# Nanobody substitutions against an IraD/Gp25-like domain-containing protein

The target was an IraD/Gp25-like domain-containing protein.

Target sequence: MMGVNAENGKSLSGRAHLRQSIRDILTTPLGSRVLRRDYGSRLPRLVDAPLNHETQIEFYAATAEALAKWEPRFRLEKVQVDRSGSGRIVLELTGVYLPDGKPIHMDGILG

Starting nanobody, numbered sequentially: EVQLLESGGGLVQPGGSLRLSCAASGRNFVVFNMAWFRQAPGKERELVSEITLRGITYYADSVKGRFTISRDNSKNTLYLQMNSLKPEDTAVYYCNALIYPDGKLTRYWGQGTLVTVSS

Backbone model:
Amino acid sequence: MMGVNAENGKSLSGRAHLRQSIRDILTTPLGSRVLRRDYGSRLPRLVDAPLNHETQIEFYAATAEALAKWEPRFRLEKVQVDRSGSGRIVLELTGVYLPDGKPIHMDGILG
Amino acid sequence: EVQLLESGGGLVQPGGSLRLSCAASGRNFVVFNMAWFRQAPGKERELVSEITLRGITYYADSVKGRFTISRDNSKNTLYLQMNSLKPEDTAVYYCNALIYPDGKLTRYWGQGTLVTVSS
């Protein structure tokens, strides 16, 4: 775990670690880790799919499932999927870092 | 607009059981993860259990083996079976869910239902 910040018992790198963990979970293909084959998400397999109503549901389900399973410090509040200028799928996330109750926003994931 | 309505709370003796329900209602929505949170007097709201659309479940350590989360996707209804209740389980229990109504996924919250465990 992270080192301890003297003011609040939490590391200032704690939110940075959360951001890295979330990116790692969402961008790691299922089955790609030898010691944790279920670690990761289905998102890497979906990045080339067209963006429409049906695939949005798949993106949202994959995101919500992976984060609920692997990142209990984060409460997911909002997800939005878009297509970048390169044509790649990108996710925008908003949620709460539970140890300090403060909001966190992340974008550019997958793309 | 999508609404979440909890029911099933009440007063129960230690060792007793309760079953909470939470129904999602509205138009043109898909429900993904559903969860129960609880807030005891003077404490912060805490996650009790969560269930994904595909049925993967998660439990806080304090309730494992005693509580069972489930859902009925045909009714968009979430359940929490609470067995072997303790005074420490006394709290307002809140249903919430990640719901897709308008092109993005957003978390919605119910109003809560009170569970009191005392002799």
């Amino acid at each position: 775990m992270m080192g301890v910040n003297a003011e609040n018992g939490k590391s200032l790198s704690g939110r940075a670690h959360l951001r890295q963990s979330i990116r790692d979970i969402l961008t790691t293909p299922l089955g790609s880790r030898v010691l944790r084959r279920d670690y990761g998400s289905r998102l890497p397999r979906l990045v080339d799919a067209p963006l429409n109503h049906e695939t949005q549901i798949e993106f949202y389900a994959a995101t919500a499932e992976a984060l609920a399973k692997w990142e209990p410090r984060f409460r997911l509040e909002k997800v939005q999927v878009d297509r970048s200028g390169s044509g790649r799928i990108v996710l925008e996330l908003t949620g709460v870092y539970l140890p300090d109750g403060k909001p966190i926003h992340m974008d550019g994931i997958l793309g | 607009e999508v609404q979440l309505l909890e029911s099933g709370g009440g007063l129960v003796q230690p060792g007793g059981s309760l079953r909470l329900s939470c129904a999602a209602s509205g138009r043109n929505f898909v429900v993904f993860n559903m969860a129960w949170f609880r807030q005891a007097p003077g404490k912060e709201r805490e996650l009790v259990s969560e269930i994904t659309l595909r049925g993967i479940t998660y439990y806080a350590d304090s309730v494992k083996g005693r509580f069972t989360i489930s859902r009925d996707n045909s009714k968009n209804t979430l359940y929490l079976q609470m067995n072997s209740l303790k005074p420490e389980d006394t709290a307002v229990y809140y249903c919430n869910a990640l719901i897709y109504p308008d092109g993005k996924l957003t978390r919605y919250w119910g109003q809560g239902t009170l569970v009191t465990v005392s002799s």

All structures and binding effects described here were computed, and none were measured.

## Tyrosine in place of Phe32

The first design altered the nanobody's Phe32, in CDR1, which lay against target residues Ile57, Tyr60 and Ala61. It ranked lower, and the starting sequence remained the baseline. No reliable binding mode emerged. Tyrosine adds only a hydroxyl, so this nonpolar helical surface may lack room or a partner for it.

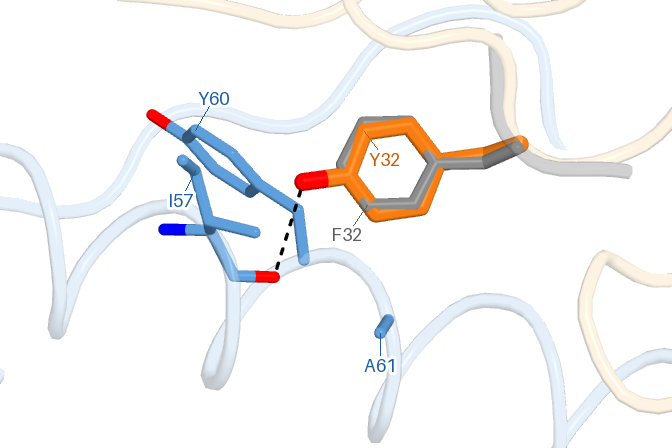
Tyrosine in place of Phe32 beside target Ile57, Tyr60 and Ala61, with the old side chain gray, the new one orange and target residues blue. These views use one predicted model apiece and draw its polar contacts as dashes; the discussion ignores those that don't recur across predictions.

## Phenylalanine in place of Tyr58

In CDR2, Tyr58 only grazed the target's Ala68. Predicted affinity increased with phenylalanine, and this design became the baseline. The new ring packed against target Ala68 and Lys69, while nanobody Lys104 no longer sat near the like-charged target Lys78. Removing the hydroxyl probably let the ring settle onto the alanine methyl and the lysine's hydrocarbon stem.

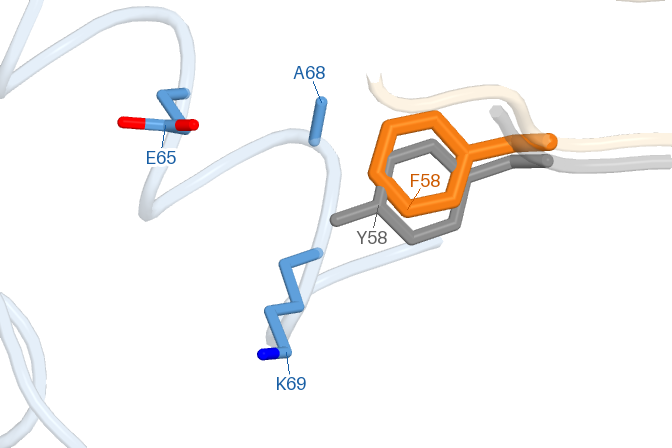
Phenylalanine in place of Tyr58, with target Glu65, Ala68 and Lys69.

## Arginine in place of Phe58 and tyrosine in place of Arg107

Phe58 covered target Ala68 and Lys69. Arg107, in CDR3, rested on target Arg75 and Glu77 and hydrogen-bonded to the backbones of Leu76 and Glu77. Predicted binding was much weaker, and both substitutions were dropped. The complex could not be modelled with confidence. Arginine near target Lys69 may be repelled, but the tyrosine could equally be responsible.

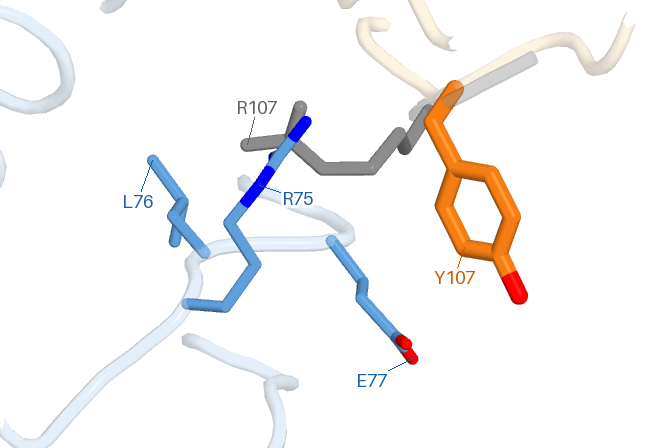
Tyrosine in place of Arg107, with target Arg75, Leu76 and Glu77.

## Phenylalanine in place of Tyr100 and serine in place of Lys104

Within CDR3, Tyr100 hydrogen-bonded to target His53 and Gln56 and packed against His53, Ile57 and Tyr60, while Lys104 touched target Gln80. The design ranked higher and replaced the baseline.

Phe100 packed against all of tyrosine's partners without the hydrogen bonds. Ser104 contacted target Lys78 and Gln80, and nanobody Thr106 loosened from Lys78. The ring seemed to matter more than its hydroxyl, and serine removed a positive charge from the vicinity of Lys78. Either could account for the gain.

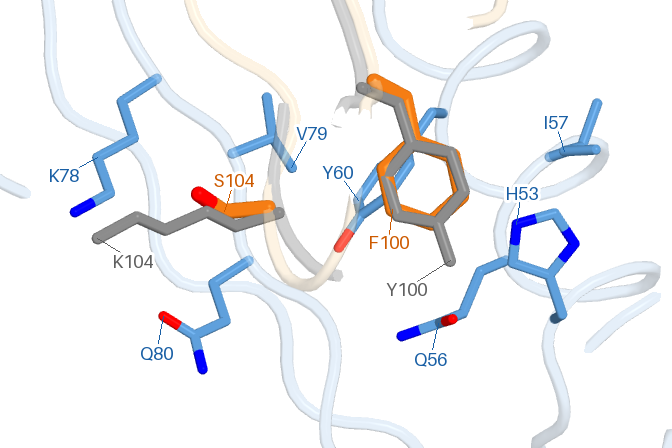
Phenylalanine in place of Tyr100 and serine in place of Lys104, with target His53, Gln56, Ile57, Tyr60, Lys78 and Gln80.

## Lysine in place of Thr52 and asparagine in place of Phe100

Thr52, in CDR2, met target Glu65, and Phe100 spanned target His53, Gln56, Ile57 and Tyr60. Predicted affinity decreased, so the baseline stood. Lys52 touched Glu65 without forming a salt bridge, and Asn100 reached only Tyr60. Nanobody Val30 gained contact with target Ile57, but Phe37 and Phe58 lost their packing. A small polar residue probably could not replace the ring's broad surface.

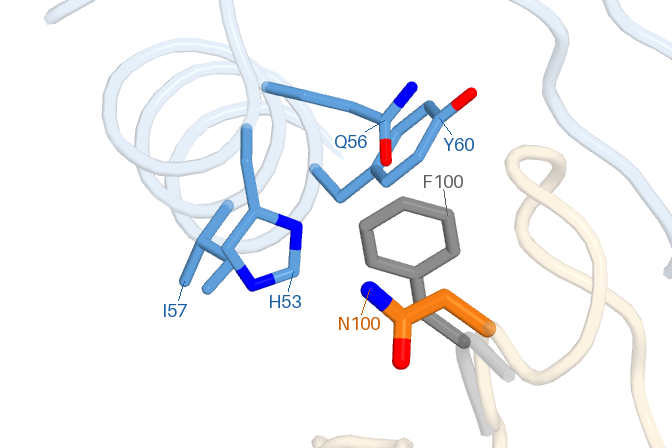
Asparagine in place of Phe100, with target His53, Gln56, Ile57 and Tyr60.

## Tryptophan in place of Phe32 and arginine in place of Asn33

Phe32 contacted target Ile57, Tyr60 and Ala61, and neighbouring Asn33 sat against target Ala64, hydrogen-bonding to its backbone. This design ranked far lower and was discarded. Its placement on the target was uncertain. Both substitutions added bulk where CDR1 approached the helix closely, which suggested crowding.

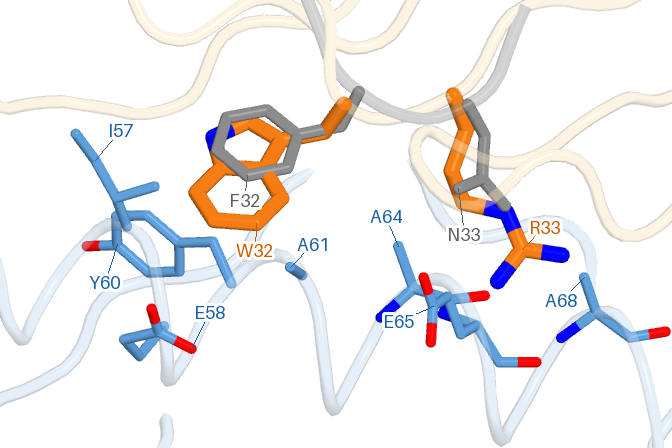
Tryptophan in place of Phe32 and arginine in place of Asn33, overlaid on the earlier pose with target Ile57, Tyr60, Ala61 and Ala64.

## Tyrosine in place of Phe32 and asparagine in place of Thr52

These substitutions altered the ring facing target Ile57, Tyr60 and Ala61 and the threonine beside target Glu65. A large decrease in predicted affinity followed, and neither was kept. No dependable pose was found. Tyrosine had already been unfavorable alone, so it probably contributed; the asparagine's share was unresolved.

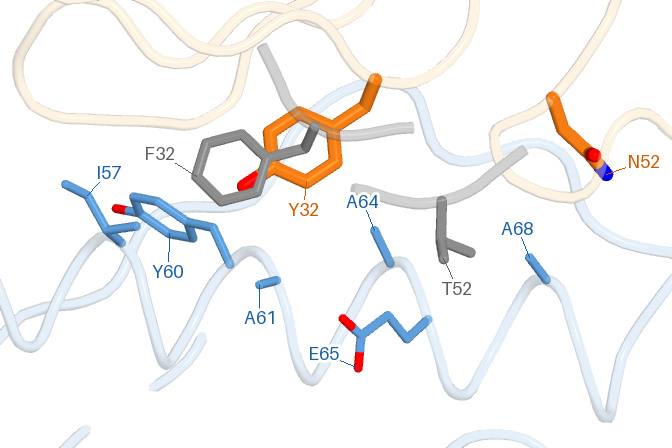
Tyrosine in place of Phe32 and asparagine in place of Thr52, with target Ile57, Tyr60, Ala61 and Glu65.

## Threonine in place of Phe100 and proline in place of Thr106

Phe100 covered the target patch from His53 to Tyr60, whereas Thr106 only brushed target Glu77 and Lys78. Predicted binding was weaker, leaving the baseline unchanged. Thr100 scarcely reached Tyr60, Pro106 stayed peripheral, and nanobody Ser104 lost target Gln80. Lost ring packing was the likeliest cause, although proline may also have constrained the loop.

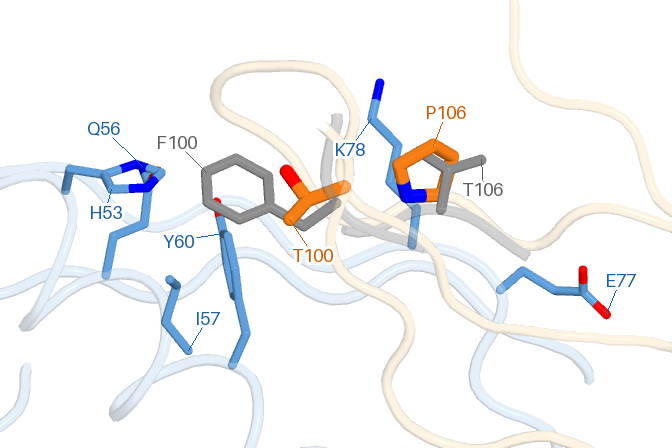
Threonine in place of Phe100 and proline in place of Thr106, with target His53, Gln56, Ile57, Tyr60, Glu77 and Lys78.

## Phenylalanine in place of Leu98 and isoleucine in place of Phe100

Leu98, in CDR3, packed against target Leu76, and Phe100 against target His53, Gln56, Ile57 and Tyr60. The pair ranked far below the baseline and was set aside. No convincing complex was obtained. A rigid ring may have overfilled the space at position 98, while isoleucine, though hydrophobic, lacks phenylalanine's flat face.

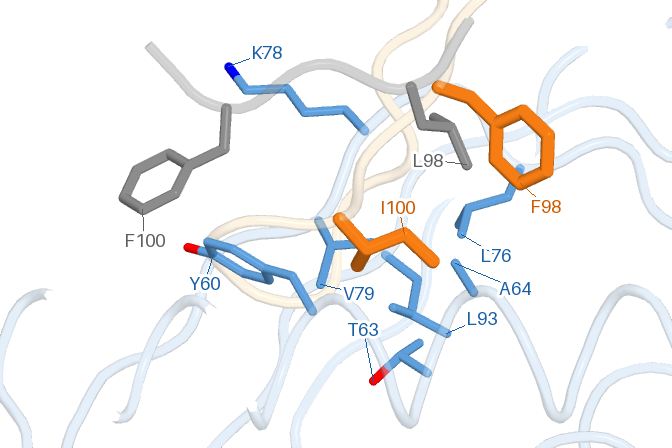
Phenylalanine in place of Leu98 and isoleucine in place of Phe100, overlaid on the earlier pose with target Tyr60, Ala64, Leu76 and Val79.

## Arginine in place of both Glu50 and Leu105

Glu50, in CDR2, made marginal contact with target Ala68. Leu105, in CDR3, lay against target Tyr60 and Val79 and formed a backbone hydrogen bond with Val79. Predicted affinity decreased sharply, and the baseline was retained. The binding mode was unresolved. Arg105 would bring charge into a hydrophobic site, and Arg50 might repel target Arg75.

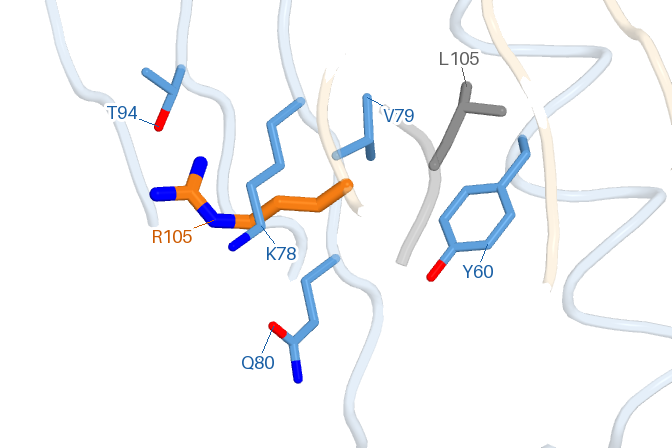
Arginine in place of Leu105, overlaid on the earlier pose with target Tyr60, Lys78, Val79 and Gln80.

## Isoleucine in place of Phe58 and tyrosine in place of Phe100

Phe58 rested on target Ala68 and Lys69, and Phe100 on the patch from His53 to Tyr60. The ranking was essentially unchanged, and the baseline kept both phenylalanines. Ile58 retained only Ala68, while Tyr100 packed against Tyr60 and hydrogen-bonded to Gln56. A nonpolar residue at 58 and an aromatic one at 100 apparently sufficed despite reduced packing.

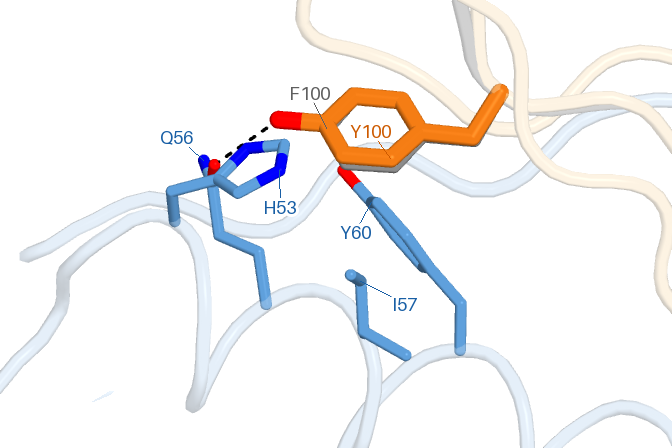
Tyrosine in place of Phe100, with target His53, Gln56, Ile57 and Tyr60.

## Isoleucine in place of Phe32 and lysine in place of Pro101

Phe32 touched target Ile57, Tyr60 and Ala61, while Pro101, in CDR3, had no persistent target contact. Predicted binding was stronger, and both substitutions entered the baseline.

Ile32 packed only against Ala61, Lys101 made no lasting contact, and nanobody Ser104 lost target Gln80. The contacts therefore did not explain the gain. A smaller residue at 32 may have eased crowding, consistent with the tyrosine and tryptophan designs, or removing proline may have relaxed CDR3.

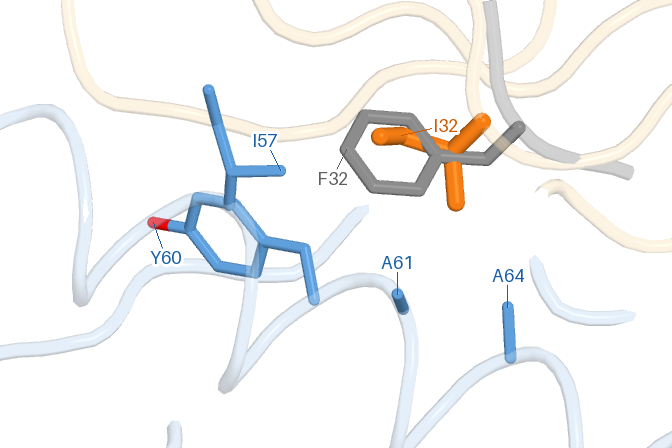
Isoleucine in place of Phe32, with target Ile57, Tyr60, Ala61 and Ala64.

## Leucine in place of Gly103 and glutamate in place of Arg107

The backbone of Gly103, in CDR3, hydrogen-bonded to target Tyr60 and Gln80. Arg107 ran along target Arg75 to Glu77, close to Arg75's positive charge. Predicted affinity held steady, and neither substitution was adopted. Leu103 preserved the backbone bonds. Glu107 kept the backbone bond to Glu77 and formed a salt bridge with Arg75, but now lay near the negative Glu77, perhaps trading one repulsion for another.

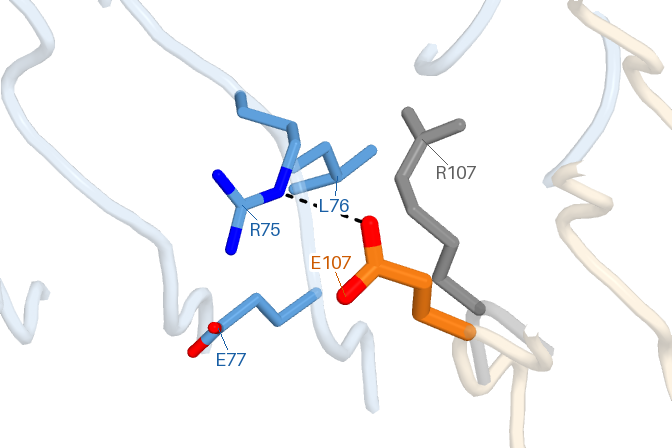
Glutamate in place of Arg107, with target Arg75, Leu76 and Glu77.

## Alanine in place of Arg107

This substitution removed the side chain that lay on target Arg75 and hydrogen-bonded to the Leu76 backbone. The design ranked level with the baseline, which was kept. Ala107 still touched target Glu77 and paired with its backbone. The arginine side chain thus seemed to offer little net benefit, possibly because repulsion from Arg75 offset its contacts.

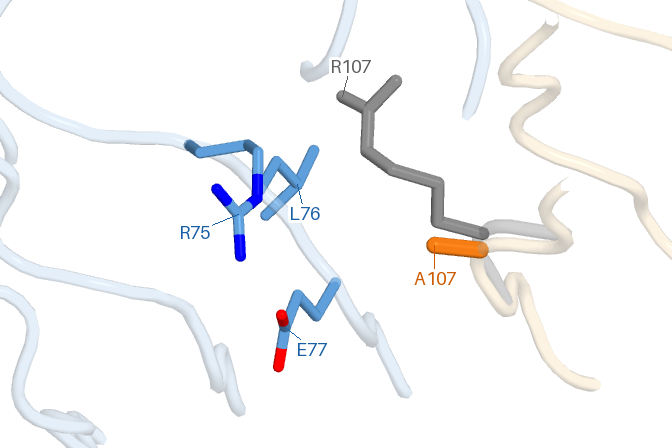
Alanine in place of Arg107, with target Arg75, Leu76 and Glu77.

## Valine in place of Asn33 and aspartate in place of Phe100

Asn33 hydrogen-bonded to the backbone of target Ala64, and Phe100 covered target His53, Gln56, Ile57 and Tyr60. Predicted binding was far weaker, so the baseline remained.

Val33 lost the hydrogen bond and hardly reached Ala64, and Asp100 retained only Tyr60. Nanobody Ile32 and Thr52 gained contacts, but Leu98 and Trp109 lost theirs with target Leu76 and Arg75. The missing bond and the exchange of a ring for a charge may both have been costly.

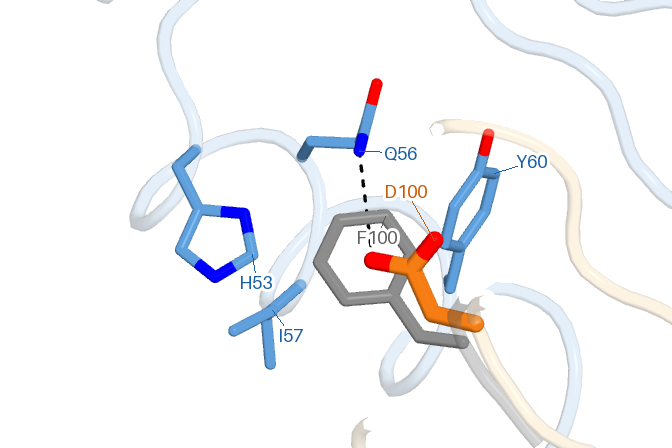
Aspartate in place of Phe100, with target His53, Gln56, Ile57 and Tyr60.

## Serine in place of Gly103 and valine in place of Arg107

Gly103 bonded through its backbone to target Tyr60 and Gln80, and Arg107 contacted target Arg75, Leu76 and Glu77. No clear change in predicted affinity resulted, and the baseline stayed. Ser103 kept those bonds, and Val107 kept the packing and backbone bond with Glu77. Target Arg75 gained a salt bridge with nanobody Glu50 but lost Trp109. Both substituted positions appeared to act mainly through their backbones.

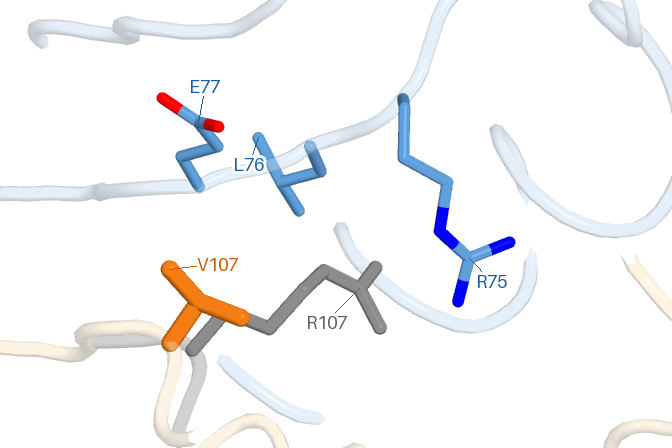
Valine in place of Arg107, with target Arg75, Leu76 and Glu77.

## Asparagine in place of Ile56

In CDR2, Ile56 leaned against target Glu65. The design ranked about the same and was not carried forward. Asn56 hydrogen-bonded to Glu65, and this polar contact apparently compensated for the lost packing.

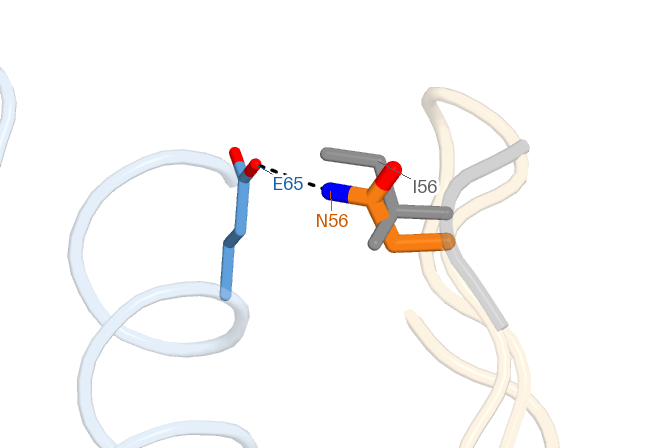
Asparagine in place of Ile56, with target Glu65.

## Methionine in place of Val30 and phenylalanine in place of Leu105

Val30, in CDR1, only skimmed target Ile57, whereas Leu105 packed against target Tyr60 and Val79. This design ranked much lower and was dropped. It yielded no reliable pose. Together with the arginine design, this suggested limited room at position 105, although neither substitution there was tested alone.

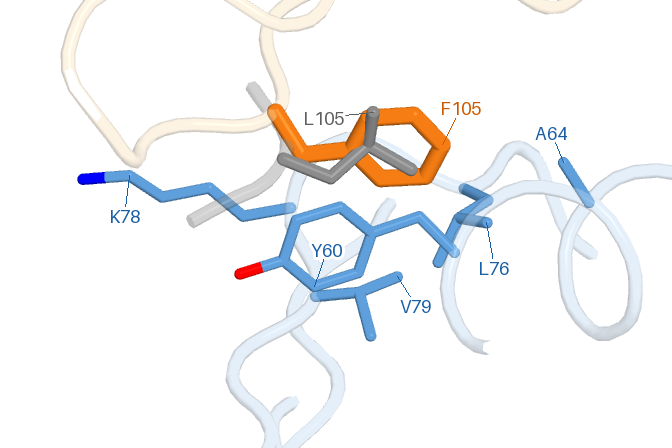
Phenylalanine in place of Leu105, with target Tyr60, Ala64, Leu76, Lys78 and Val79.

## The best design and the target's preferences

The best design carried Ile32, Phe58, Phe100, Lys101 and Ser104. It ranked far higher than the starting nanobody, and its interface was predicted with confidence.

Final sequence: EVQLLESGGGLVQPGGSLRLSCAASGRNFVVINMAWFRQAPGKERELVSEITLRGITFYADSVKGRFTISRDNSKNTLYLQMNSLKPEDTAVYYCNALIFKDGSLTRYWGQGTLVTVSS

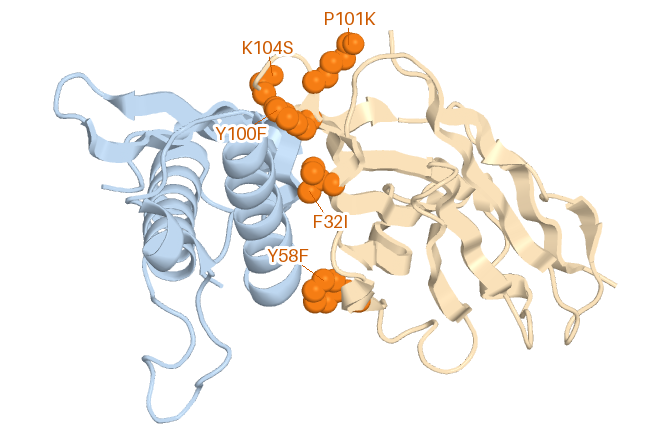
The final complex, with the target pale blue, the nanobody pale orange and side chains that differ from the start as orange spheres.

Along the target's helical surface, the predictions favored an aromatic ring at nanobody position 100, over target His53, Gln56, Ile57 and Tyr60. They also favored a compact hydrophobic residue at 32 against Ala61, Asn33 bonded to the Ala64 backbone, and a nonpolar residue at 58 beside Ala68. Nanobody Arg54 formed a salt bridge with target Glu65 but was never varied.

Along the target's strand, the favored designs kept leucines at 98 and 105, facing target Leu76 and Tyr60/Val79 respectively, while framework Phe37 and Trp109 packed against target Arg75. Backbone hydrogen bonds from nanobody positions 103, 105 and 107 appeared to secure CDR3, and 103 and 107 accepted several different side chains.

The predictions disfavored tyrosine or tryptophan at 32, non-aromatic residues at 100, replacement of Asn33, and larger residues at 98 or 105. Apart from tyrosine at 32, these cautions rest on paired substitutions and remain inferences.